Researcher: The target is a DUF1493 family protein from Yersinia, possibly a single domain of it: MVTDSDIEQRVIELFKKELPLVTTITFKKIPIKVDSVLQENFDFEDISDAADSYFKVFEVNYDNFDWRNYFPWKGKGFFSSKDPIQDKKPLTIRMFVESAKAGRWLYD

The starting antibody Fv, numbered sequentially along each chain, is: VH: EVQLVESGGGLVQPGGSLRLSCATSGYTDGFYYIHWMRQAPGKGLEWVAGINVEFGTASHNQRFMDRFTISVDKSTSTAYMQMNSLRAEDTAVYYCARRPMLIFSSPPDDRGVWGQGTLVTVSS VL: DIQMTQSPSSLSASVGDRVTITCRASQDISKRLNWYQQKPGKAPKLLIYYADSLQSGVPSRFSGSGSGTDYTLTISSLQPEDFATYYCQQYRGGPWTFGQGTKVEIK

Folding the sequences together gives this model.
């Protein structure tokens, strides 16, 4: 019998496997956390490829899933220290975890 | 049916410029990428650039030192590649190809769509 | 850049033979690998996507396998129409790269 804790771990491991490694300027790896905003560290191609695998592996109904709720994500300006104001929803691994538990995408 | 048609190839002198076009027709919802690949005579395939048609976000092979720039006009479903400072080694057939974002969930005929290619010849 | 090393570069085979082509990535590509078939004067045709998923309309004698850095295309029983050049292509990271190709020729 698969538990909710087992589902969470399996989803986290899928995203760790499917997303590329992210490093700092000093080449230190950035760990993937379940509540981190994916758009802050990964571009659309990376996230969409990982999500595609996720929907296949966990058989999650994605009828409600729309990329336009999450992208385009605004980046910082080249010389700006000010974070841009986002008009798109953050996307996190926890959202994928909860949707896998439910069997369908929960966020619209 | 999804179709891709490349155009804009031709003969150009070294240092010249060309703009390639990749027109998409058929059923599409804008959740896909257009990629440019090239193949020099008798050689293998090389990726040049790609663009997300819905969001207009592009990636480029830095091997070309910013000489090639991809863009998209979403209203006409057409991707473009501007090629500047052309060199003899840029002589190749240039293909555009479509890649859906959700490969497993996309209709079968939406995967693996390539145009027929357009020849660019750079010769002095 | 992720380098794709394809082997062999060419092979000769007879109709009915089992053919195996390998592709090795210089780093883990997490199954983001396509296989293409190309005949002279034609655009490449997608055979396999995501390392092991068969594209619609492609005969079941084609199969893909592998994970991590090592990937394989297998043709279980070579047919006359299978004489072509085959390419692997990774899409894990930019620039996306192809193997050098494997030419399959009639013996």
């Amino acid at each position: 019998m698969v538990t909710d804790s087992d589902i969470e771990q399996r989803v986290i491991e899928l995203f760790k496997k499917e997303l590329p490694l992210v490093t700092t300027i000093t080449f230190k790896k950035i760990p993937i956390k379940v509540d981190s905003v994916l758009q802050e560290n990964f571009d659309f191609e990376d996230i969409s490829d990982a999500a595609d695998s996720y929907f296949k592996v966990f058989e999650v109904n994605y009828d409600n899933f729309d990329w336009r709720n999450y992208f385009p994500w605004k980046g910082k300006g080249f010389f700006s220290s000010k974070d841009p104001i986002q008009d798109k929803k953050p996307l996190t691994i926890r959202m994928f975890v909860e949707s896998a538990k439910a069997g369908r995408w929960l966020y619209d | 049916e999804v179709q891709l048609v490349e155009s804009g190839g031709g003969l150009v002198q070294p240092g010249g410029s060309l703009r390639l076009s990749c027109a998409t027709s058929g059923y599409t919802d804008g959740f896909y990428y257009i990629h440019w690949m090239r193949q020099a005579p008798g050689k293998g395939l090389e990726w040049v650039a790609g663009i997300n048609v819905e969001f207009g976000t592009a990636s480029h092979n830095q091997r070309f030192m910013d000489r090639f720039t991809i863009s998209v006009d979403k209203s006409t479903s057409t991707a473009y590649m501007q090629m500047n400072s052309l060199r003899a080694e840029d002589t190749a057939v240039y293909y555009c190809a479509r890649r859906p974002m959700l490969i497993f969930s996309s209709p079968p005929d939406d995967r693996g769509v390539w145009g027929q290619g357009t020849l660019v010849t750079v010769s002095s | 850049d992720i380098q794709m090393t394809q082997s062999p570069s060419s092979l000769s085979a007879s109709v009915g033979d089992r053919v195996t082509i390998t592709c090795r990535a210089s780093q883990d590509i997490s199954k983001r690998l396509n296989w293409y078939q190309q005949k002279p004067g034609k655009a490449p045709k997608l055979l396999i996507y995501y390392a092991d998923s068969l594209q619609s309309g492609v005969p079941s004698r084609f199969s893909g396998s592998g994970s991590g850095t090592d990937y394989t295309l297998t043709i279980s029983s070579l047919q006359p129409e299978d004489f072509a050049t085959y390419y692997c292509q990774q899409y894990r990271g930019g620039p996306w790269t192809f193997g050098q190709g494997t030419k399959v020729e009639i013996k």

Modeller: All structures and binding effects here are computed, not measured.

Researcher: L:Tyr50, in the light chain's CDR-L2, hydrogen bonds to target Ser53. What does L:Tyr50→Arg do?

Modeller: It is predicted to destabilize the complex. The variant has no reliable pose, so its contacts offer no explanation.

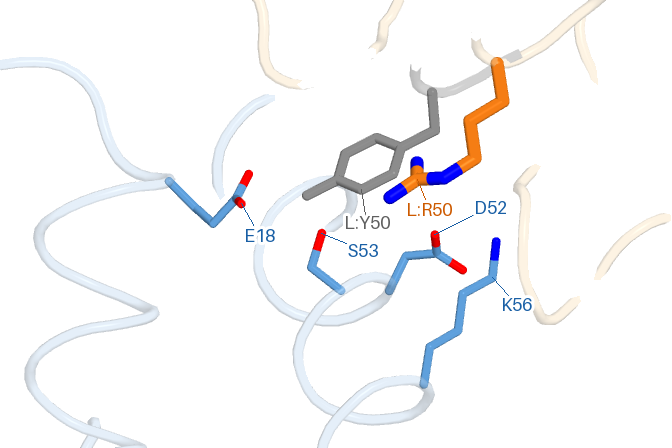
L:Tyr50→Arg with target Glu18, Asp52, Ser53 and Lys56; close-ups show old side chains gray, new ones orange and target residues blue. Dashes in these pictures mark polar contacts in a single prediction; the text follows the consensus of the predictions, so the two can differ.

Researcher: And the opposite charge, L:Tyr50→Glu?

Modeller: Predicted binding is essentially unchanged, though this pose is also uncertain. The starting design remains the running best.

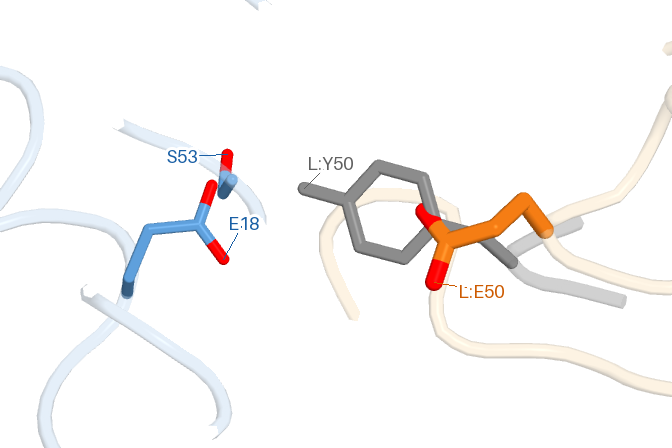
L:Tyr50→Glu with target Glu18 and Ser53.

Researcher: What about H:Arg99→Lys with L:Ser30→Thr? The arginine, in the heavy chain's CDR-H3, has no stable target contact, and the CDR-L1 serine only grazes target Glu18.

Modeller: Predicted binding is improved, making this the running best. H:Lys99 forms salt bridges with target Glu45 and Asp49, while L:Thr30 rests against target Lys17. Lysine's compact charged tip may suit that acidic pair, but neither replacement is tested alone.

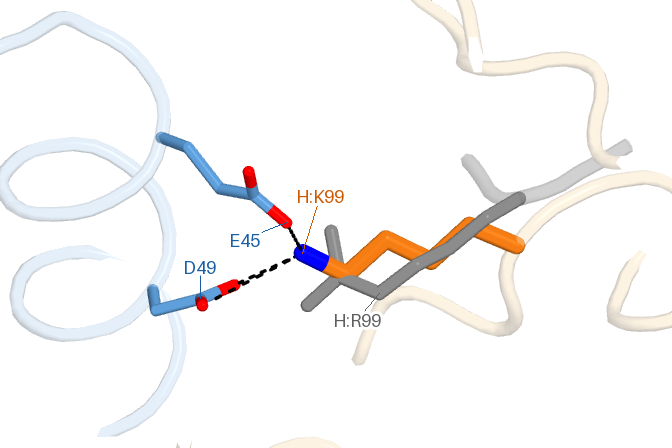
H:Arg99→Lys with target Glu45 and Asp49.

Researcher: L:Tyr50 now lies against target Ser53 and Lys56, still hydrogen bonding to the serine. How does L:Tyr50→Lys fare?

Modeller: Predicted binding is reduced, so tyrosine stays. The hydrogen bond survives, but the packing is lost. Since arginine also does poorly and glutamate seems tolerated, positive charge near target Lys56 may be unfavorable.

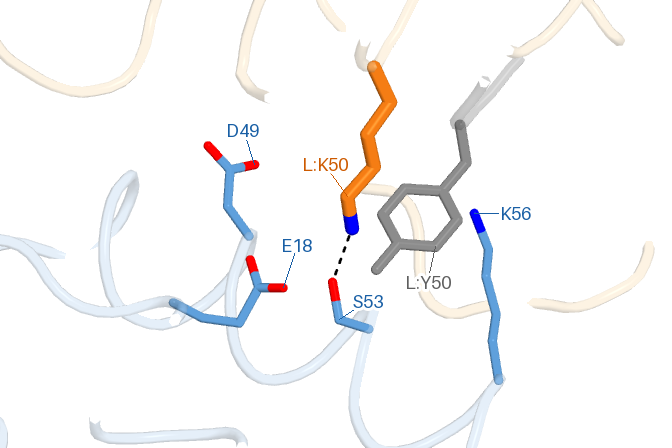
L:Tyr50→Lys with target Glu18, Asp49, Ser53 and Lys56.

Researcher: Take H:Tyr33→Phe, H:Met101→Ile and H:Leu102→Phe together. H:Tyr33, in CDR-H1, contacts target Phe44 and Glu45. Both CDR-H3 residues touch target Asp52, with H:Leu102 adding a backbone hydrogen bond to it and contact with target Lys56.

Modeller: The combination is predicted to stabilize the complex and becomes the running best. H:Phe33 keeps the same partners, H:Ile101 meets target Phe44, Ser48 and Trp67, and H:Phe102 reaches target Tyr62 but loses the backbone bond in this pose. H:His35 also gains a hydrogen bond to target Glu45. Better nonpolar packing against the target's aromatics is plausible, though the credit cannot be divided.

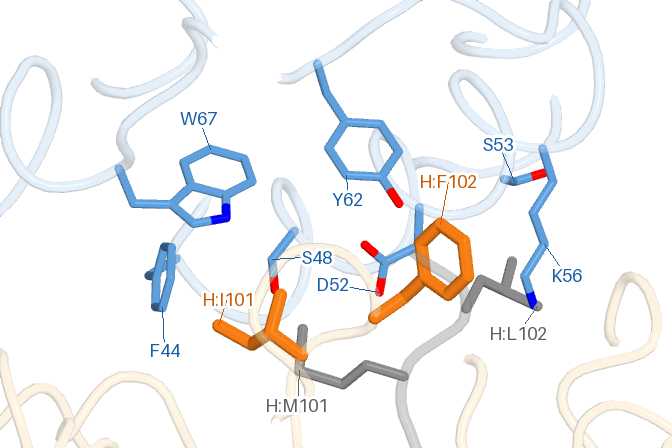
H:Leu102→Phe and H:Met101→Ile with target Phe44, Ser48, Asp52, Ser53, Lys56, Tyr62 and Trp67.

Researcher: In CDR-H2, H:Glu54 brushes target Arg68, while H:Phe55 nestles among target Phe44, Trp67, Arg68, Phe71 and Pro72. What happens with H:Glu54→Asp and H:Phe55→Ile?

Modeller: Predicted binding is reduced, and neither is kept. The aspartate remains peripheral, while isoleucine loses target Trp67 and Arg68. A branched side chain probably covers less of this patch than a ring, although the aspartate may contribute.

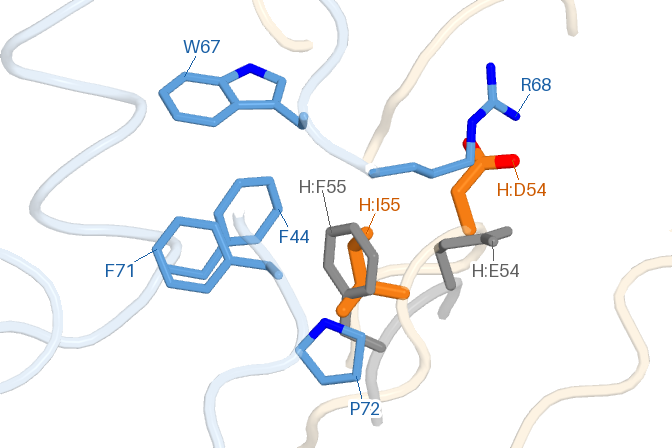
H:Phe55→Ile and H:Glu54→Asp with target Phe44, Trp67, Arg68, Phe71 and Pro72.

Researcher: Consider H:Phe31→Leu, H:Phe104→Leu and L:Arg32→Asn. Both rings touch target Trp67, and H:Phe31 also meets target Arg68. L:Arg32 forms a salt bridge with target Glu18, and lies against target Asp49, hydrogen bonding to its backbone.

Modeller: Predicted binding is about level, so the running best stands. H:Leu31 retains only target Arg68, H:Leu104 still touches target Trp67, and L:Asn32 hydrogen bonds to target Glu18. These positions appear tolerant, unless opposing effects cancel.

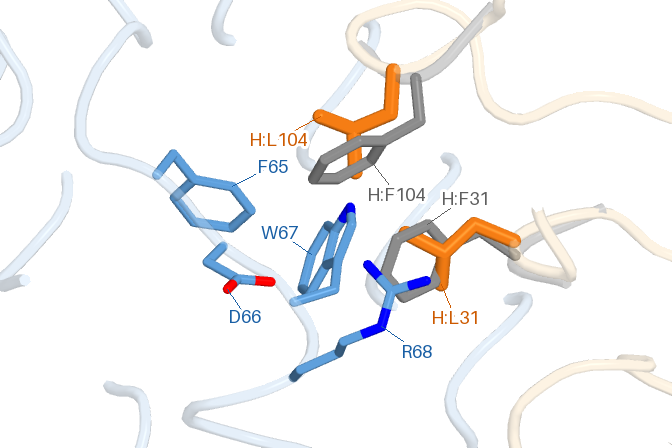
H:Phe104→Leu and H:Phe31→Leu with target Phe65, Asp66, Trp67 and Arg68.

Researcher: How about L:Arg32→Lys with L:Thr30→Ser? The threonine contacts target Lys17 and hydrogen bonds to target Glu18.

Modeller: Predicted binding is practically unchanged, and the pair is dropped. Serine makes only glancing contact with target Lys17. Lysine gives up target Asp49 but keeps the salt bridge to target Glu18, adding packing and a hydrogen bond to its backbone, which may compensate.

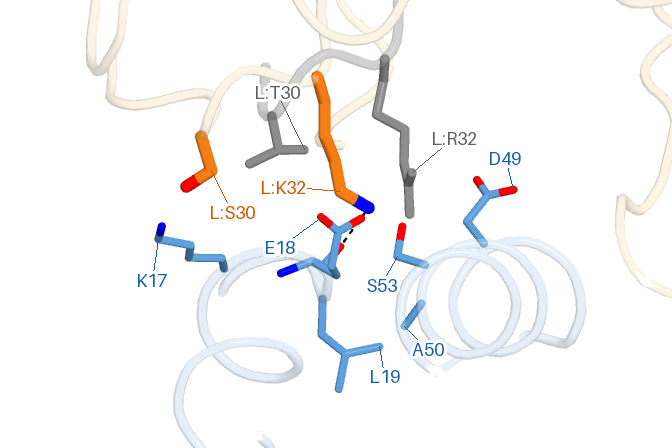
L:Arg32→Lys and L:Thr30→Ser with target Lys17, Glu18, Leu19, Asp49, Ala50 and Ser53.

Researcher: H:Thr57, in CDR-H2, makes no lasting target contact. What comes of H:Thr57→Leu?

Modeller: This replacement is predicted to stabilize the complex and joins the running best. Leucine reaches target Phe44, probably burying nonpolar surface that the shorter, polar threonine cannot.

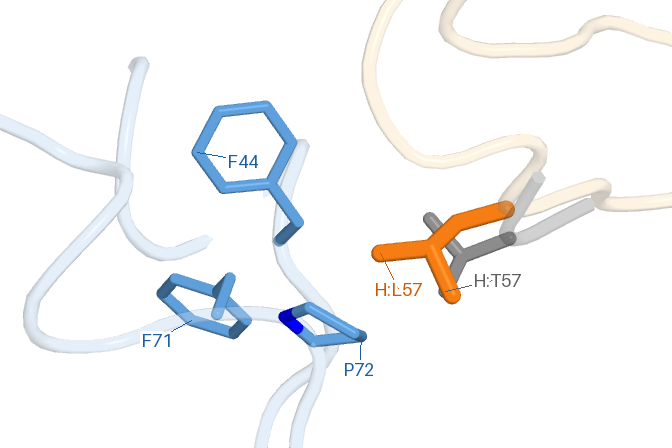
H:Thr57→Leu with target Phe44, Phe71 and Pro72.

Researcher: H:Ile101 currently sits against target Phe44 and Ser48. What does H:Ile101→Tyr give?

Modeller: Predicted binding is reduced, so isoleucine remains. Tyrosine touches only target Phe44, and H:Leu57 loses its own contact with that ring. The added bulk may disturb the shared packing.

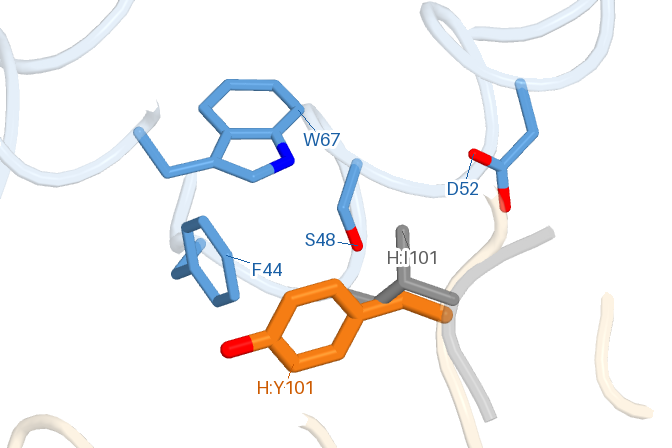
H:Ile101→Tyr with target Phe44, Ser48, Asp52 and Trp67.

Researcher: And removing that side chain, with H:Ile101→Gly?

Modeller: That too is predicted to destabilize the complex and is discarded. Glycine loses both partners and merely skims target Asp52. Together with the tyrosine result, this suggests a space suited to a medium-sized hydrophobic group.

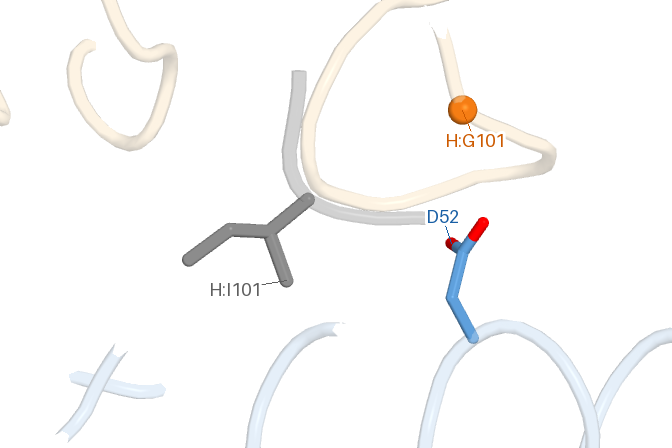
H:Ile101→Gly with target Asp52, the old binder laid onto the new pose.

Researcher: Another variant combines H:Lys99→Gly, H:Phe102→Tyr and L:Arg92→Leu. H:Lys99 bridges target Glu45 and Asp49, and H:Phe102 now meets target Asp52 through packing and a backbone hydrogen bond. L:Arg92, in CDR-L3, hydrogen bonds to the backbone of target Lys17, Glu18 and Leu19.

Modeller: Predicted binding is greatly reduced, and nothing carries forward. No dependable pose emerges. Glycine cannot make the salt bridges, nor leucine the side-chain hydrogen bonds, so lost polar anchoring is a likely cause, but no single replacement can be blamed.

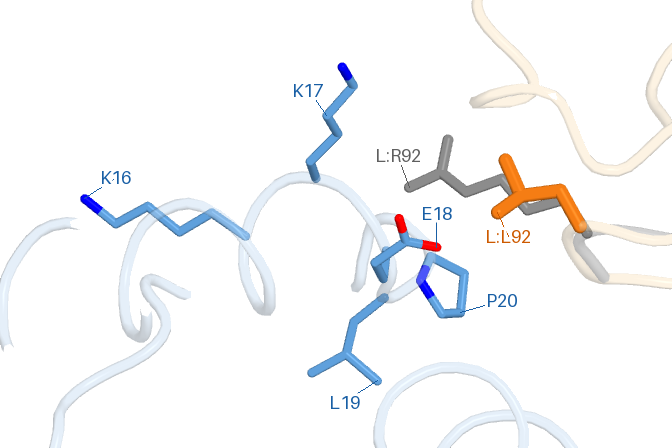
L:Arg92→Leu with target Lys16, Lys17, Glu18, Leu19 and Pro20.

Researcher: Back at H:Phe55, in its largely aromatic patch, what about H:Phe55→Met alone?

Modeller: It is predicted to destabilize the complex severely, so phenylalanine stays. Methionine keeps target Phe44, Trp67 and Phe71 but loses Arg68 and Pro72. The isoleucine variant also loses target Arg68, suggesting that a flat ring spans this site better than a nonaromatic chain.

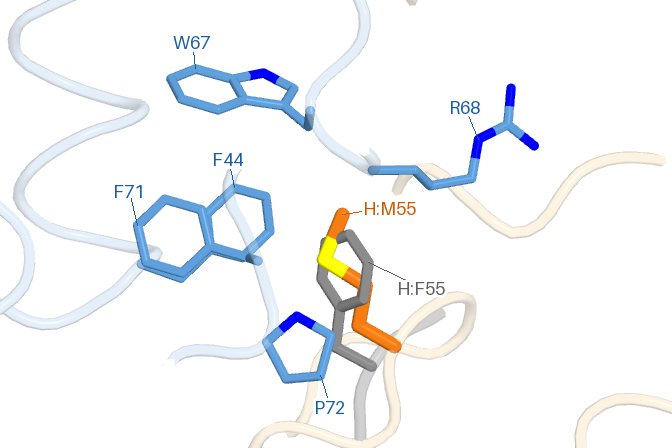
H:Phe55→Met with target Phe44, Trp67, Arg68, Phe71 and Pro72.

Researcher: H:Asn52, also in CDR-H2, touches target Phe44. What is the effect of H:Asn52→Ser?

Modeller: Predicted binding is improved, and serine enters the running best. It touches the same ring, so the contacts do not explain the gain. A smaller residue might ease crowding there.

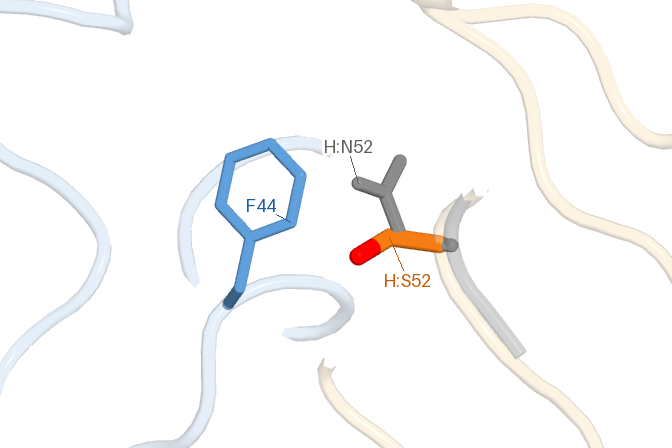
H:Asn52→Ser with target Phe44.

Researcher: What about H:Ser59→Leu with H:Phe104→Glu? The CDR-H2 serine is just within reach of target Glu45, and the phenylalanine leans on target Phe65 and Trp67.

Modeller: The pair is predicted to destabilize the complex and is set aside. Leucine settles against target Glu45, but glutamate finds no stable partner, and H:Phe102 loses its backbone bond to target Asp52. An earlier variant tolerates H:Leu104, so charge beside these aromatics may be the problem, though H:Leu59 could contribute.

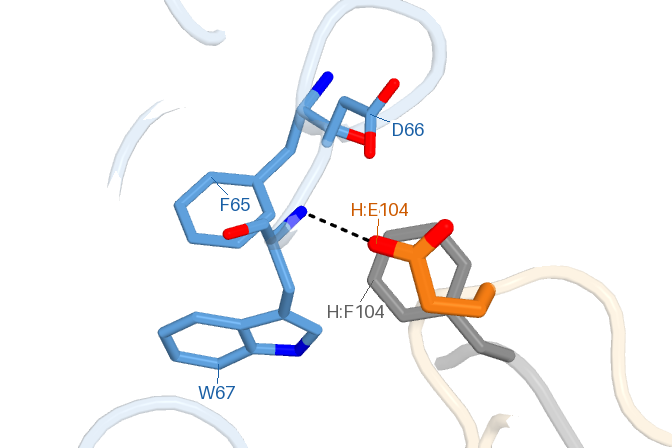
H:Phe104→Glu with target Phe65, Asp66 and Trp67.

Researcher: And H:Val53→Pro, H:Arg111→Leu and L:Arg32→Lys? The heavy-chain residues, in CDR-H2 and CDR-H3, have no persistent target contacts, while L:Arg32 pairs with target Glu18.

Modeller: Predicted binding is much the same, leaving the running best in place. Neither new heavy-chain residue engages the target, and lysine again preserves the salt bridge, which probably explains the small effect.

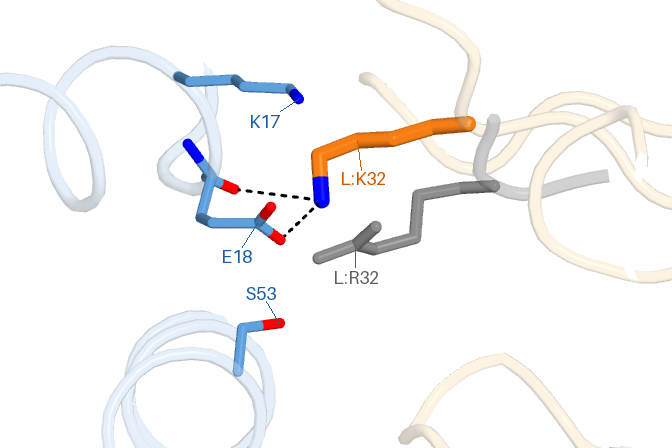
L:Arg32→Lys with target Lys17, Glu18 and Ser53.

Researcher: Which design is best overall?

Modeller: The one carrying H:Tyr33→Phe, H:Asn52→Ser, H:Thr57→Leu, H:Arg99→Lys, H:Met101→Ile, H:Leu102→Phe and L:Ser30→Thr. Predicted binding is greatly improved over the start, with a confidently modelled interface.

Its sequence is: VH: EVQLVESGGGLVQPGGSLRLSCATSGYTDGFYFIHWMRQAPGKGLEWVAGISVEFGLASHNQRFMDRFTISVDKSTSTAYMQMNSLRAEDTAVYYCARKPIFIFSSPPDDRGVWGQGTLVTVSS VL: DIQMTQSPSSLSASVGDRVTITCRASQDITKRLNWYQQKPGKAPKLLIYYADSLQSGVPSRFSGSGSGTDYTLTISSLQPEDFATYYCQQYRGGPWTFGQGTKVEIK

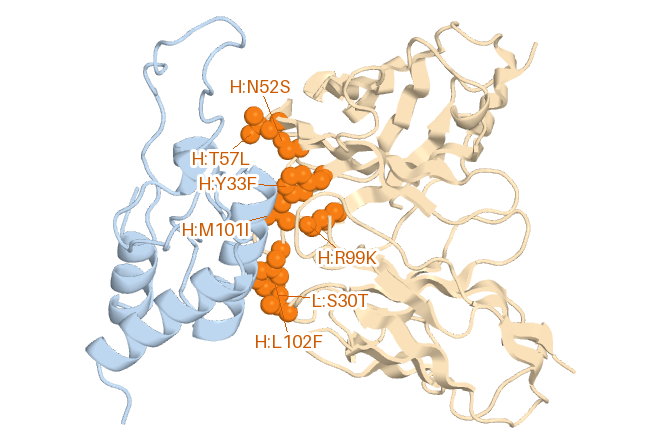
The whole final complex, with the target pale blue, the binder pale orange and side chains that differ from the start as orange spheres.

Researcher: What does this target want from a binder?

Modeller: The predictions favor close nonpolar packing around target Phe44, Trp67, Phe71 and Pro72: an aromatic ring at H:55, leucine at H:57 and a medium-sized hydrophobe at H:101, with a small serine at H:52. From variants with several replacements, they also support phenylalanine at H:33 and H:102 and a hydrophobe at H:104.

The favored polar anchors, likewise inferred from combinations, are H:Lys99 against target Glu45 and Asp49, and L:Arg92 against the backbone around target Lys17. L:32 seems to accept various hydrogen-bond donors facing target Glu18.

The predictions argue against positive charge at L:50, methionine or isoleucine at H:55, glycine or tyrosine at H:101 and, less certainly, an acid at H:104 or stripping away the polar anchors.